The starting design is an 89-residue helical minibinder that has no well-defined position on its target, a DUF86 domain-containing protein from Methanoregulaceae. Every structure and change in binding described here is computed, and none has been checked by experiment.

Target sequence: MSEKRAYALFLYDMACAVDKILEYTKSLSRQNLLENELVKDAILRNIQVLGDAAKKVPPEFIASHQEIDWKGIAGLRDIITHQYFRVDWNILWTTIQEDLPPLSSTLHSLLERSLADDNGRSV

Starting binder: MSRKELALSLLSPRERRLYDRLKDALENPRISGYSRGFQTAVLEAIAEDVGFEEIYYSLRRIYGDSPDDFEREMLRLAERRYRIARRRR

## Mutant 1: F38Y

F38Y is predicted to bind worse than the starting design. It adds a hydroxyl to an aromatic ring in the binder's helix 3. Neither version docks convincingly, so there are no contacts to explain the difference.

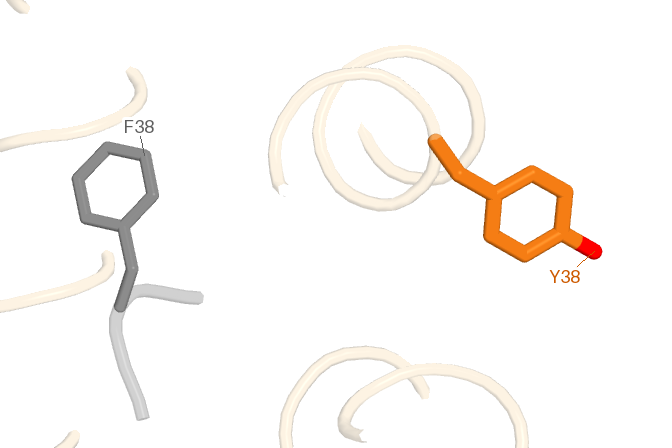
F38Y, with the old binder superposed on the new pose, the old side chain gray and the new one orange; target residues are blue in close-ups, but none is near enough here. Here and below, any dashes link polar atoms that lie close in one sampled model; the text goes by what most predictions agree on, which may be fewer bonds.

## Mutant 2: G37A

With G37A, also in helix 3, the modelled interaction gets weaker. Alanine generally stabilizes a helix better than glycine, but the binder still finds no definite site.

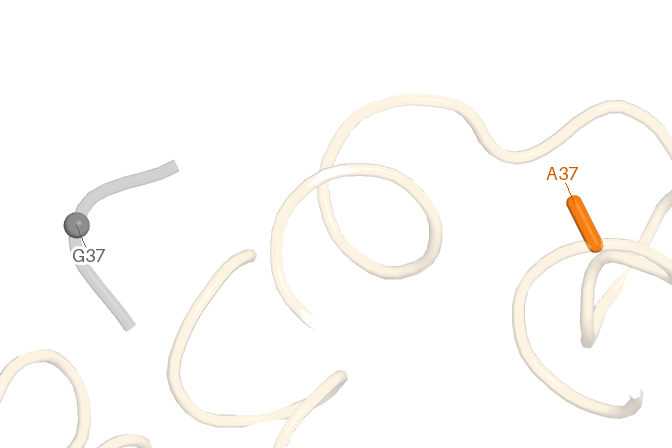
G37A, with the old binder superposed on the new pose and no target residue in range.

## Mutant 3: R81Q

R81Q is predicted to impair binding. It removes a positive charge from the binder's helix 5, and the complex remains too uncertain to show why that matters.

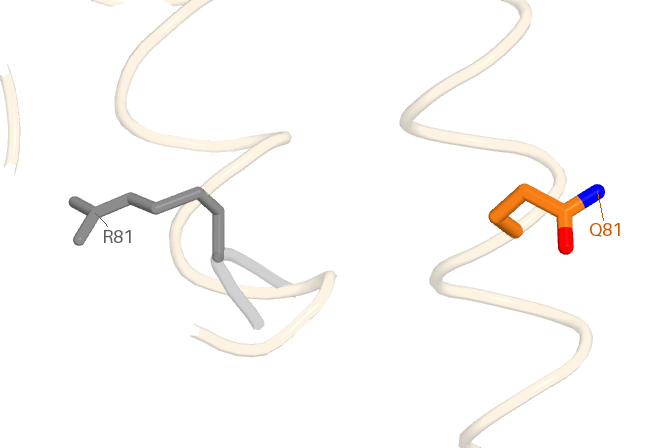
R81Q, with the old binder overlaid on the new pose and no target residue nearby.

## Mutant 4: L77Y

The L77Y mutant is a poorer predicted binder. An aliphatic side chain in helix 5 becomes a larger, more polar ring, with no reliable interface before or after.

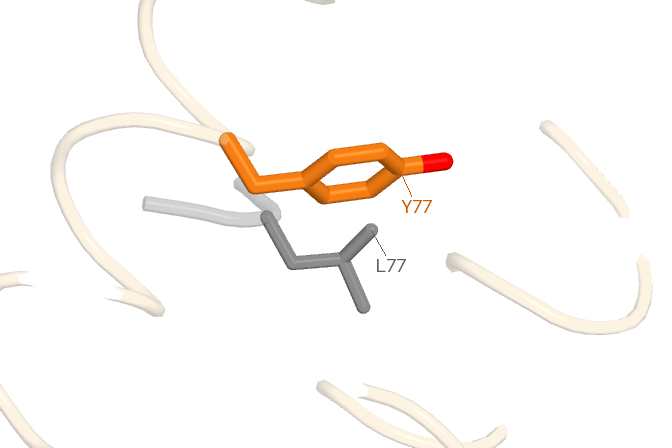
L77Y, with no target residue close enough to draw.

## Mutant 5: I55S

I55S is predicted to bind more weakly than the start. Helix 4 trades a branched hydrophobic side chain for a small polar one, and the binder's placement stays unresolved.

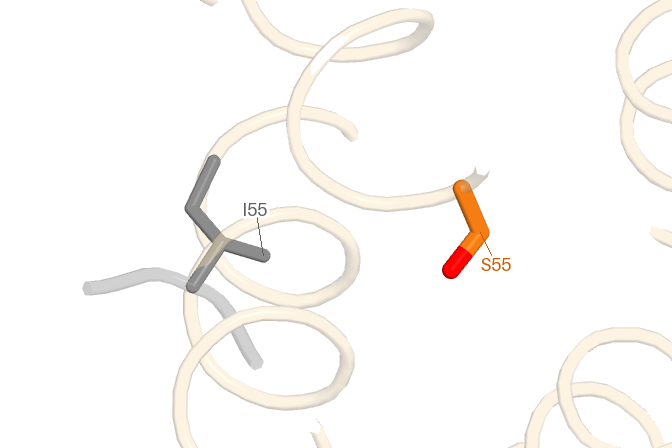
I55S, with the old binder superposed on the new pose and no target residue nearby.

## Mutant 6: A45G

A45G weakens the modelled interaction. Glycine could loosen helix 3, though there are no dependable contacts against which to judge that idea.

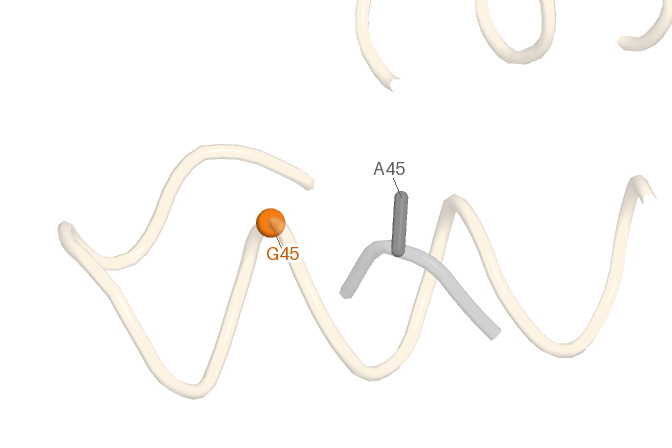
A45G, with the old binder overlaid on the new pose and no target residue in range.

## Mutant 7: R36M

R36M is predicted to bind worse. It replaces a charged residue in helix 3 with a flexible hydrophobic one, without settling the binder on the target.

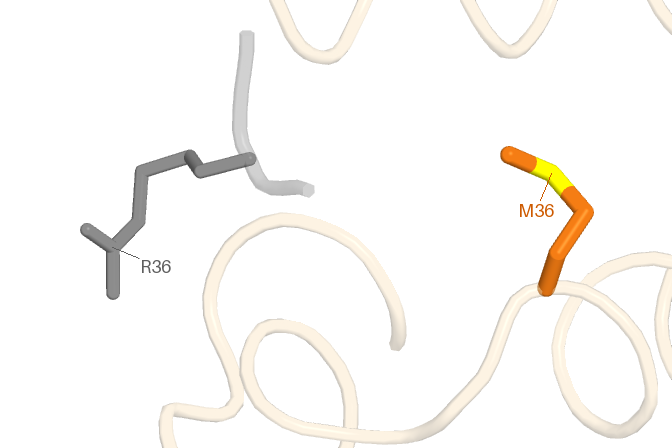
R36M, with the old binder aligned to the new pose and no target residue nearby.

## Mutant 8: G33P

G33P is predicted to impair binding. Proline restricts the backbone at the beginning of helix 3, but the docking is again too uncertain to interpret. The starting design remains the running best.

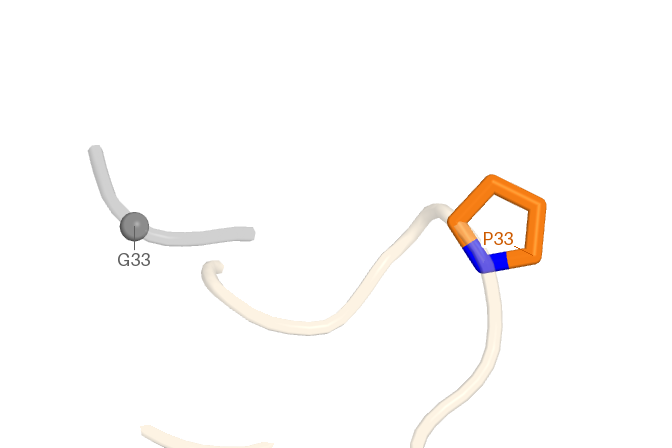
G33P, with the old binder aligned to the new pose and no target residue in range.

## Mutant 9: F38Y/A45S/D49G

F38Y/A45S/D49G is predicted to bind far better and becomes the running best. The binder now has a definite position, with helices 3 and 4 against the target. On helix 3, Y38 lies over target G75 and I79, where the glycine plausibly leaves room for a ring, and S45 rests against target R86. G49, in the following binder loop, makes no lasting contact, so any contribution is probably indirect, through backbone freedom or the loss of a charge.

No single substitution can take the credit. F38Y alone is unfavorable in mutant 1, so the gain needs at least one of the other two.

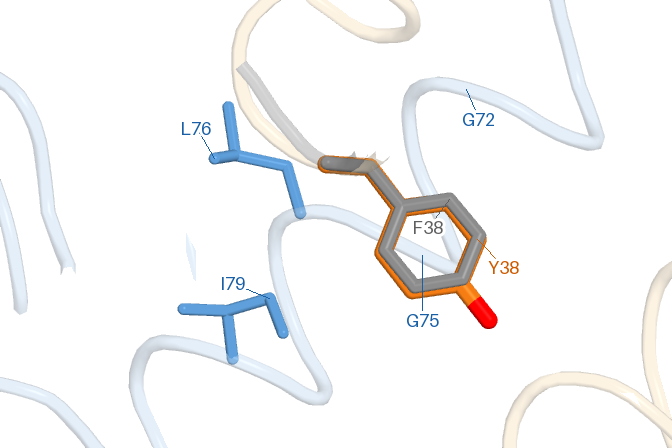
F38Y beside target G72, G75, L76 and I79.

## Mutant 10: G37I/E48V/S58D

G37I/E48V/S58D is a far poorer predicted binder and is dropped. In the running best, binder G37 grazes target L76 and I91, binder E48 forms a salt bridge with target R86, and S58 on helix 4 hydrogen-bonds to target D78. The mutant no longer docks reliably. Isoleucine may crowd the approach of helix 3, valine cannot make the salt bridge, and aspartate would face another acid. Any of these could be responsible.

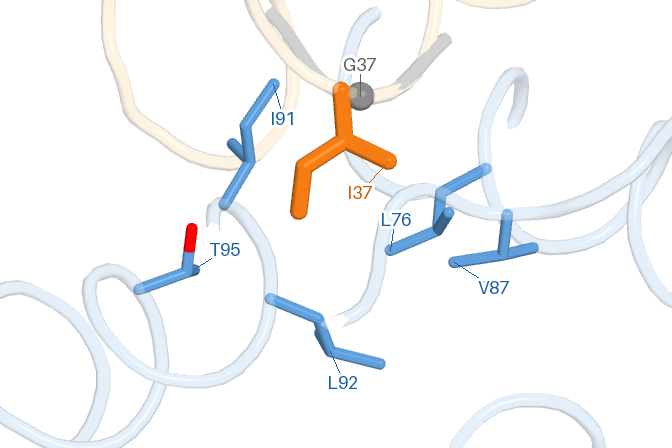
G37I with target L76, V87, I91, L92 and T95.

## Mutant 11: Y34F

Y34F is predicted to bind more tightly and is carried forward. Near the beginning of helix 3, the tyrosine sits among target G72, I73, T95, D99, L100 and L103 and hydrogen-bonds to the D99 backbone. Phenylalanine gives up D99, keeps the rest and adds target L50 and L76.

The pocket is largely hydrophobic, so a plain ring probably fits it better than one whose hydroxyl must be buried and paired. Elsewhere, the backbone of binder S35 gains a hydrogen bond to target D69, while that of binder S66 loses its bond to target K71.

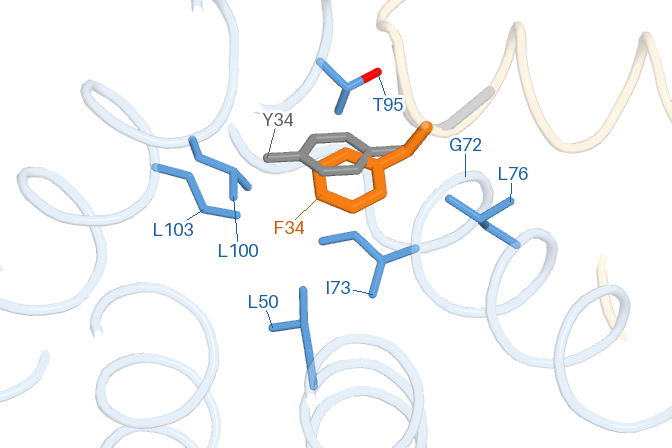
Y34F among target L50, G72, I73, L76, T95, L100 and L103.

## Mutant 12: G37A

On this background G37A leaves predicted binding about the same, and it is not kept. Like glycine, alanine only brushes target L76 and I91, and it also just reaches I79. Binder S45 moves from target R86 to F85, binder E54 and I62 pick up target Y84 and G75 respectively, and binder G51 and I55 let go of target Q83. These gains and losses may roughly cancel.

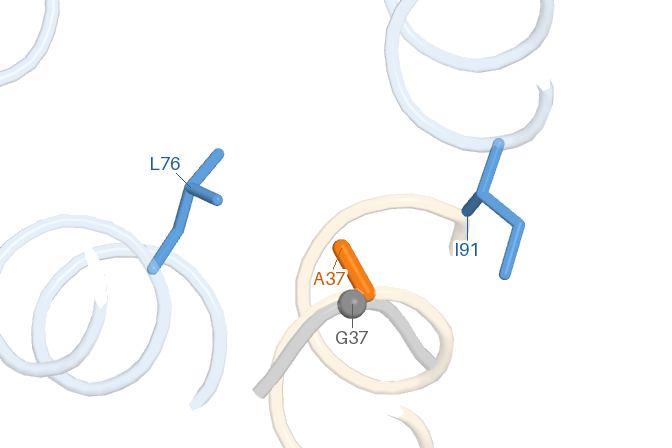
G37A next to target L76 and I91.

## Mutant 13: F34Y/A41Y/S45H

With F34Y/A41Y/S45H the modelled interaction gets far weaker, and the running best stands. Beforehand, binder F34 fills its hydrophobic pocket, A41 meets target I79 and R86, and S45 also meets R86. Afterwards there is no trustworthy placement. Restoring Y34 undoes a gain, but mutant 9 docks with that tyrosine, so the loss of the pose points to A41Y, S45H or both. Their rings may be too bulky where helix 3 runs close to the target.

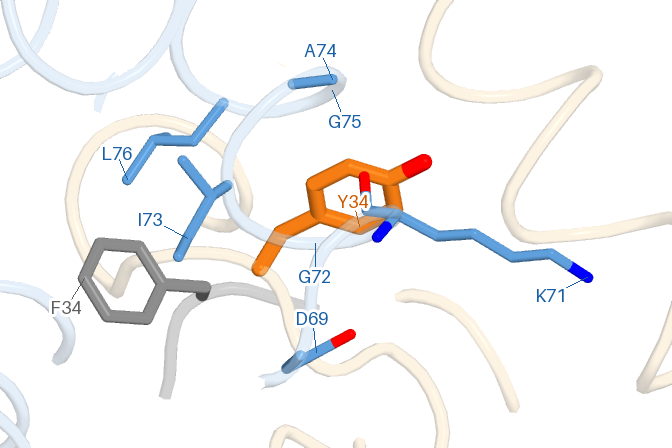
F34Y, superposed on the earlier design's pose, with target D69 and K71 through L76.

## Mutant 14: Y38W

Y38W is predicted to bind far worse and is discarded. Tryptophan keeps the tyrosine's contacts with target G75 and I79 and adds L76. However, binder S35 and G51 lose their backbone hydrogen bonds to target D69 and Q83, and binder S45 leaves target R86. The larger ring may shift the binder, gaining local contact at a cost toward both ends of helix 3.

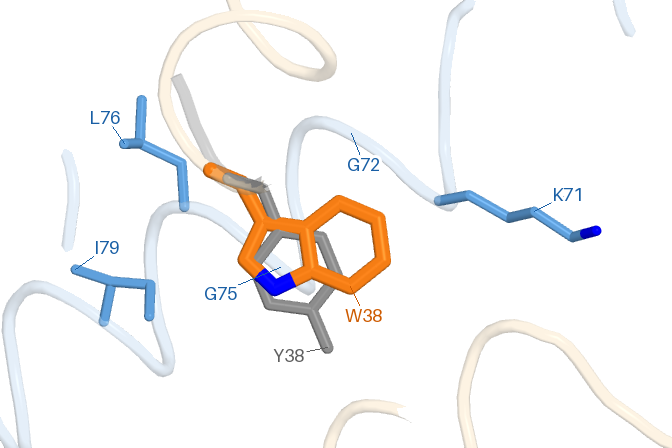
Y38W with target K71, G72, G75, L76 and I79.

## Mutant 15: I55S

I55S is now predicted to improve binding and joins the running best. Isoleucine on helix 4 simply leans against Q83 in a target loop, whereas serine hydrogen-bonds to it, which seems a better match for a polar partner. The backbone of binder S66 also regains its bond to target K71. The same substitution is unfavorable in mutant 5, presumably because serine helps only once the binder is held beside Q83.

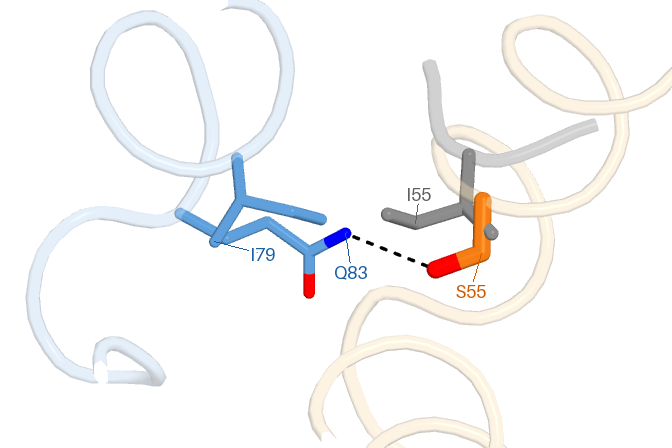
I55S near target I79 and Q83.

## Mutant 16: A41D/S55N/S58N

A41D/S55N/S58N is predicted to bind far more weakly and is set aside. In the running best, binder A41 touches target I79, while S55 and S58 hydrogen-bond to target Q83 and D78. The mutant has no settled interface. Aspartate would press a charge against a hydrophobic side chain, and the longer asparagines may miss the serines' bonding geometry, but these effects cannot be separated.

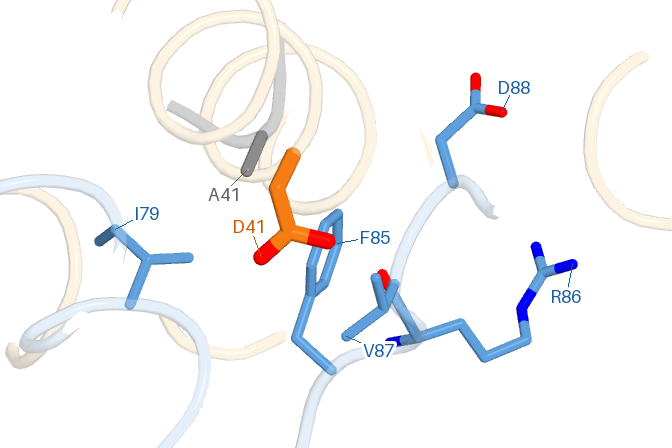
A41D with target I79, F85, R86, V87 and D88.

## Mutant 17: G37A

G37A, now alongside S55, gives a far poorer predicted binder, so glycine stays. Where glycine only skims target L76 and I91, alanine bears directly on L76, as does binder Y38. On helix 4, S58, I62 and Y63 lose their packing against target D78, A74 and K71 respectively.

The methyl group may tilt the binder enough to loosen helix 4. Yet only position 55 distinguishes this design from mutant 12, where alanine is neutral, and the contacts do not explain that sensitivity.

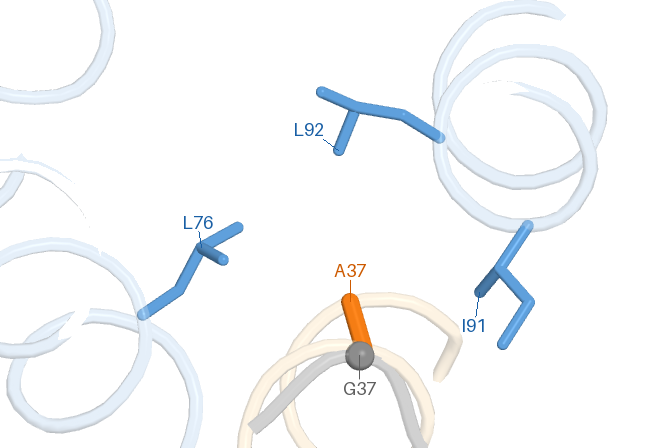
G37A beside target L76, I91 and L92.

## Mutant 18: S35E/E44S/E48R

S35E/E44S/E48R is predicted to impair binding severely and is not retained. All three positions lie on helix 3, where S35 hydrogen-bonds to target D69 through both backbone and side chain, E44 just reaches target R86, and E48 forms a salt bridge with that arginine. The mutant loses its defined position. Repulsion is a likely cause, since E35 would face an aspartate and R48 an arginine, though neither substitution is tested alone.

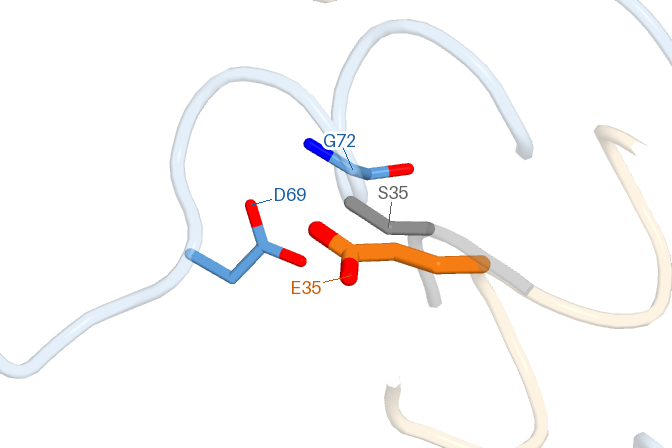
S35E, superposed on the earlier design's pose, with target D69 and G72.

## Mutant 19: Y38F/S45A/E71R

Y38F/S45A/E71R makes the modelled interaction far weaker, leaving the running best unchanged. Binder F38 keeps target G75 and I79 and adds L76, while A45 contacts target F85 instead of R86. On helix 5, E71R removes the salt bridge to target K71, and the arginine finds no stable partner.

Binder E54 gains contact with target Y84 and F85, and binder I62 with target G75, but the backbones of binder S35, V50 and G51 lose their hydrogen bonds to target D69, R86 and Q83. The new packing apparently fails to make up for the lost polar contacts, and the blame cannot be assigned to one substitution.

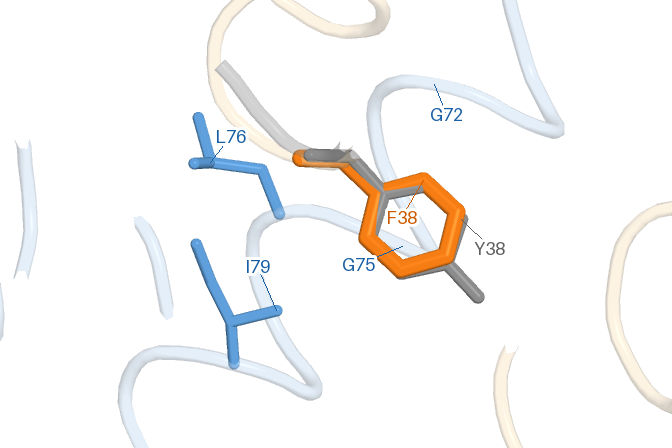
Y38F with target G72, G75, L76 and I79.

## The final design

The best design overall is mutant 15, which carries Y34F/F38Y/A45S/D49G/I55S. It has a confidently modelled interface and is predicted to bind far better than the start.

Final binder: MSRKELALSLLSPRERRLYDRLKDALENPRISGFSRGYQTAVLESIAEGVGFEESYYSLRRIYGDSPDDFEREMLRLAERRYRIARRRR

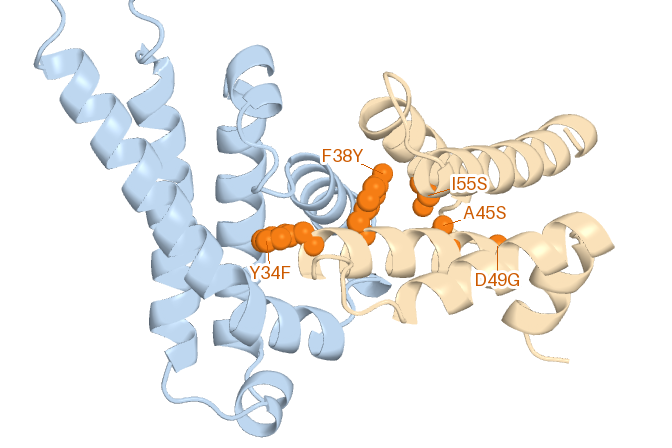
The final complex, with the target pale blue, the binder pale orange and the side chains that differ from the start as orange spheres.

## What this target wants

The predictions favor a binder that lays helix 3 along the target's hydrophobic surface. At binder position 34 they prefer phenylalanine to tyrosine, in the pocket lined by target L50, I73, L76, L100 and L103. At position 38, over target G75 and I79, they strongly prefer tyrosine to tryptophan. The rest of that binder face stays small, with G37, A41 and S45, and the best design has G49 in the loop beyond.

Around this core, the predictions favor matched polar partners. Binder S32 and S35 hydrogen-bond to target D69, S55 to target Q83, and S58 to target D78. Binder E48, R61 and E71 form salt bridges with target R86, D78 and K71, while the loop backbone at V50 and G51 holds target R86 and Q83.

They argue against enlarging binder position 37, where even alanine is at best neutral. On the less direct evidence of combined substitutions, they also disfavor rings at 41 and 45, an acid at 41, and like charges opposite target D69, K71, D78 or R86. Finally, the predicted value of a substitution depends on its background, so one that fails before the binder has a defined position can be worth trying again once it does.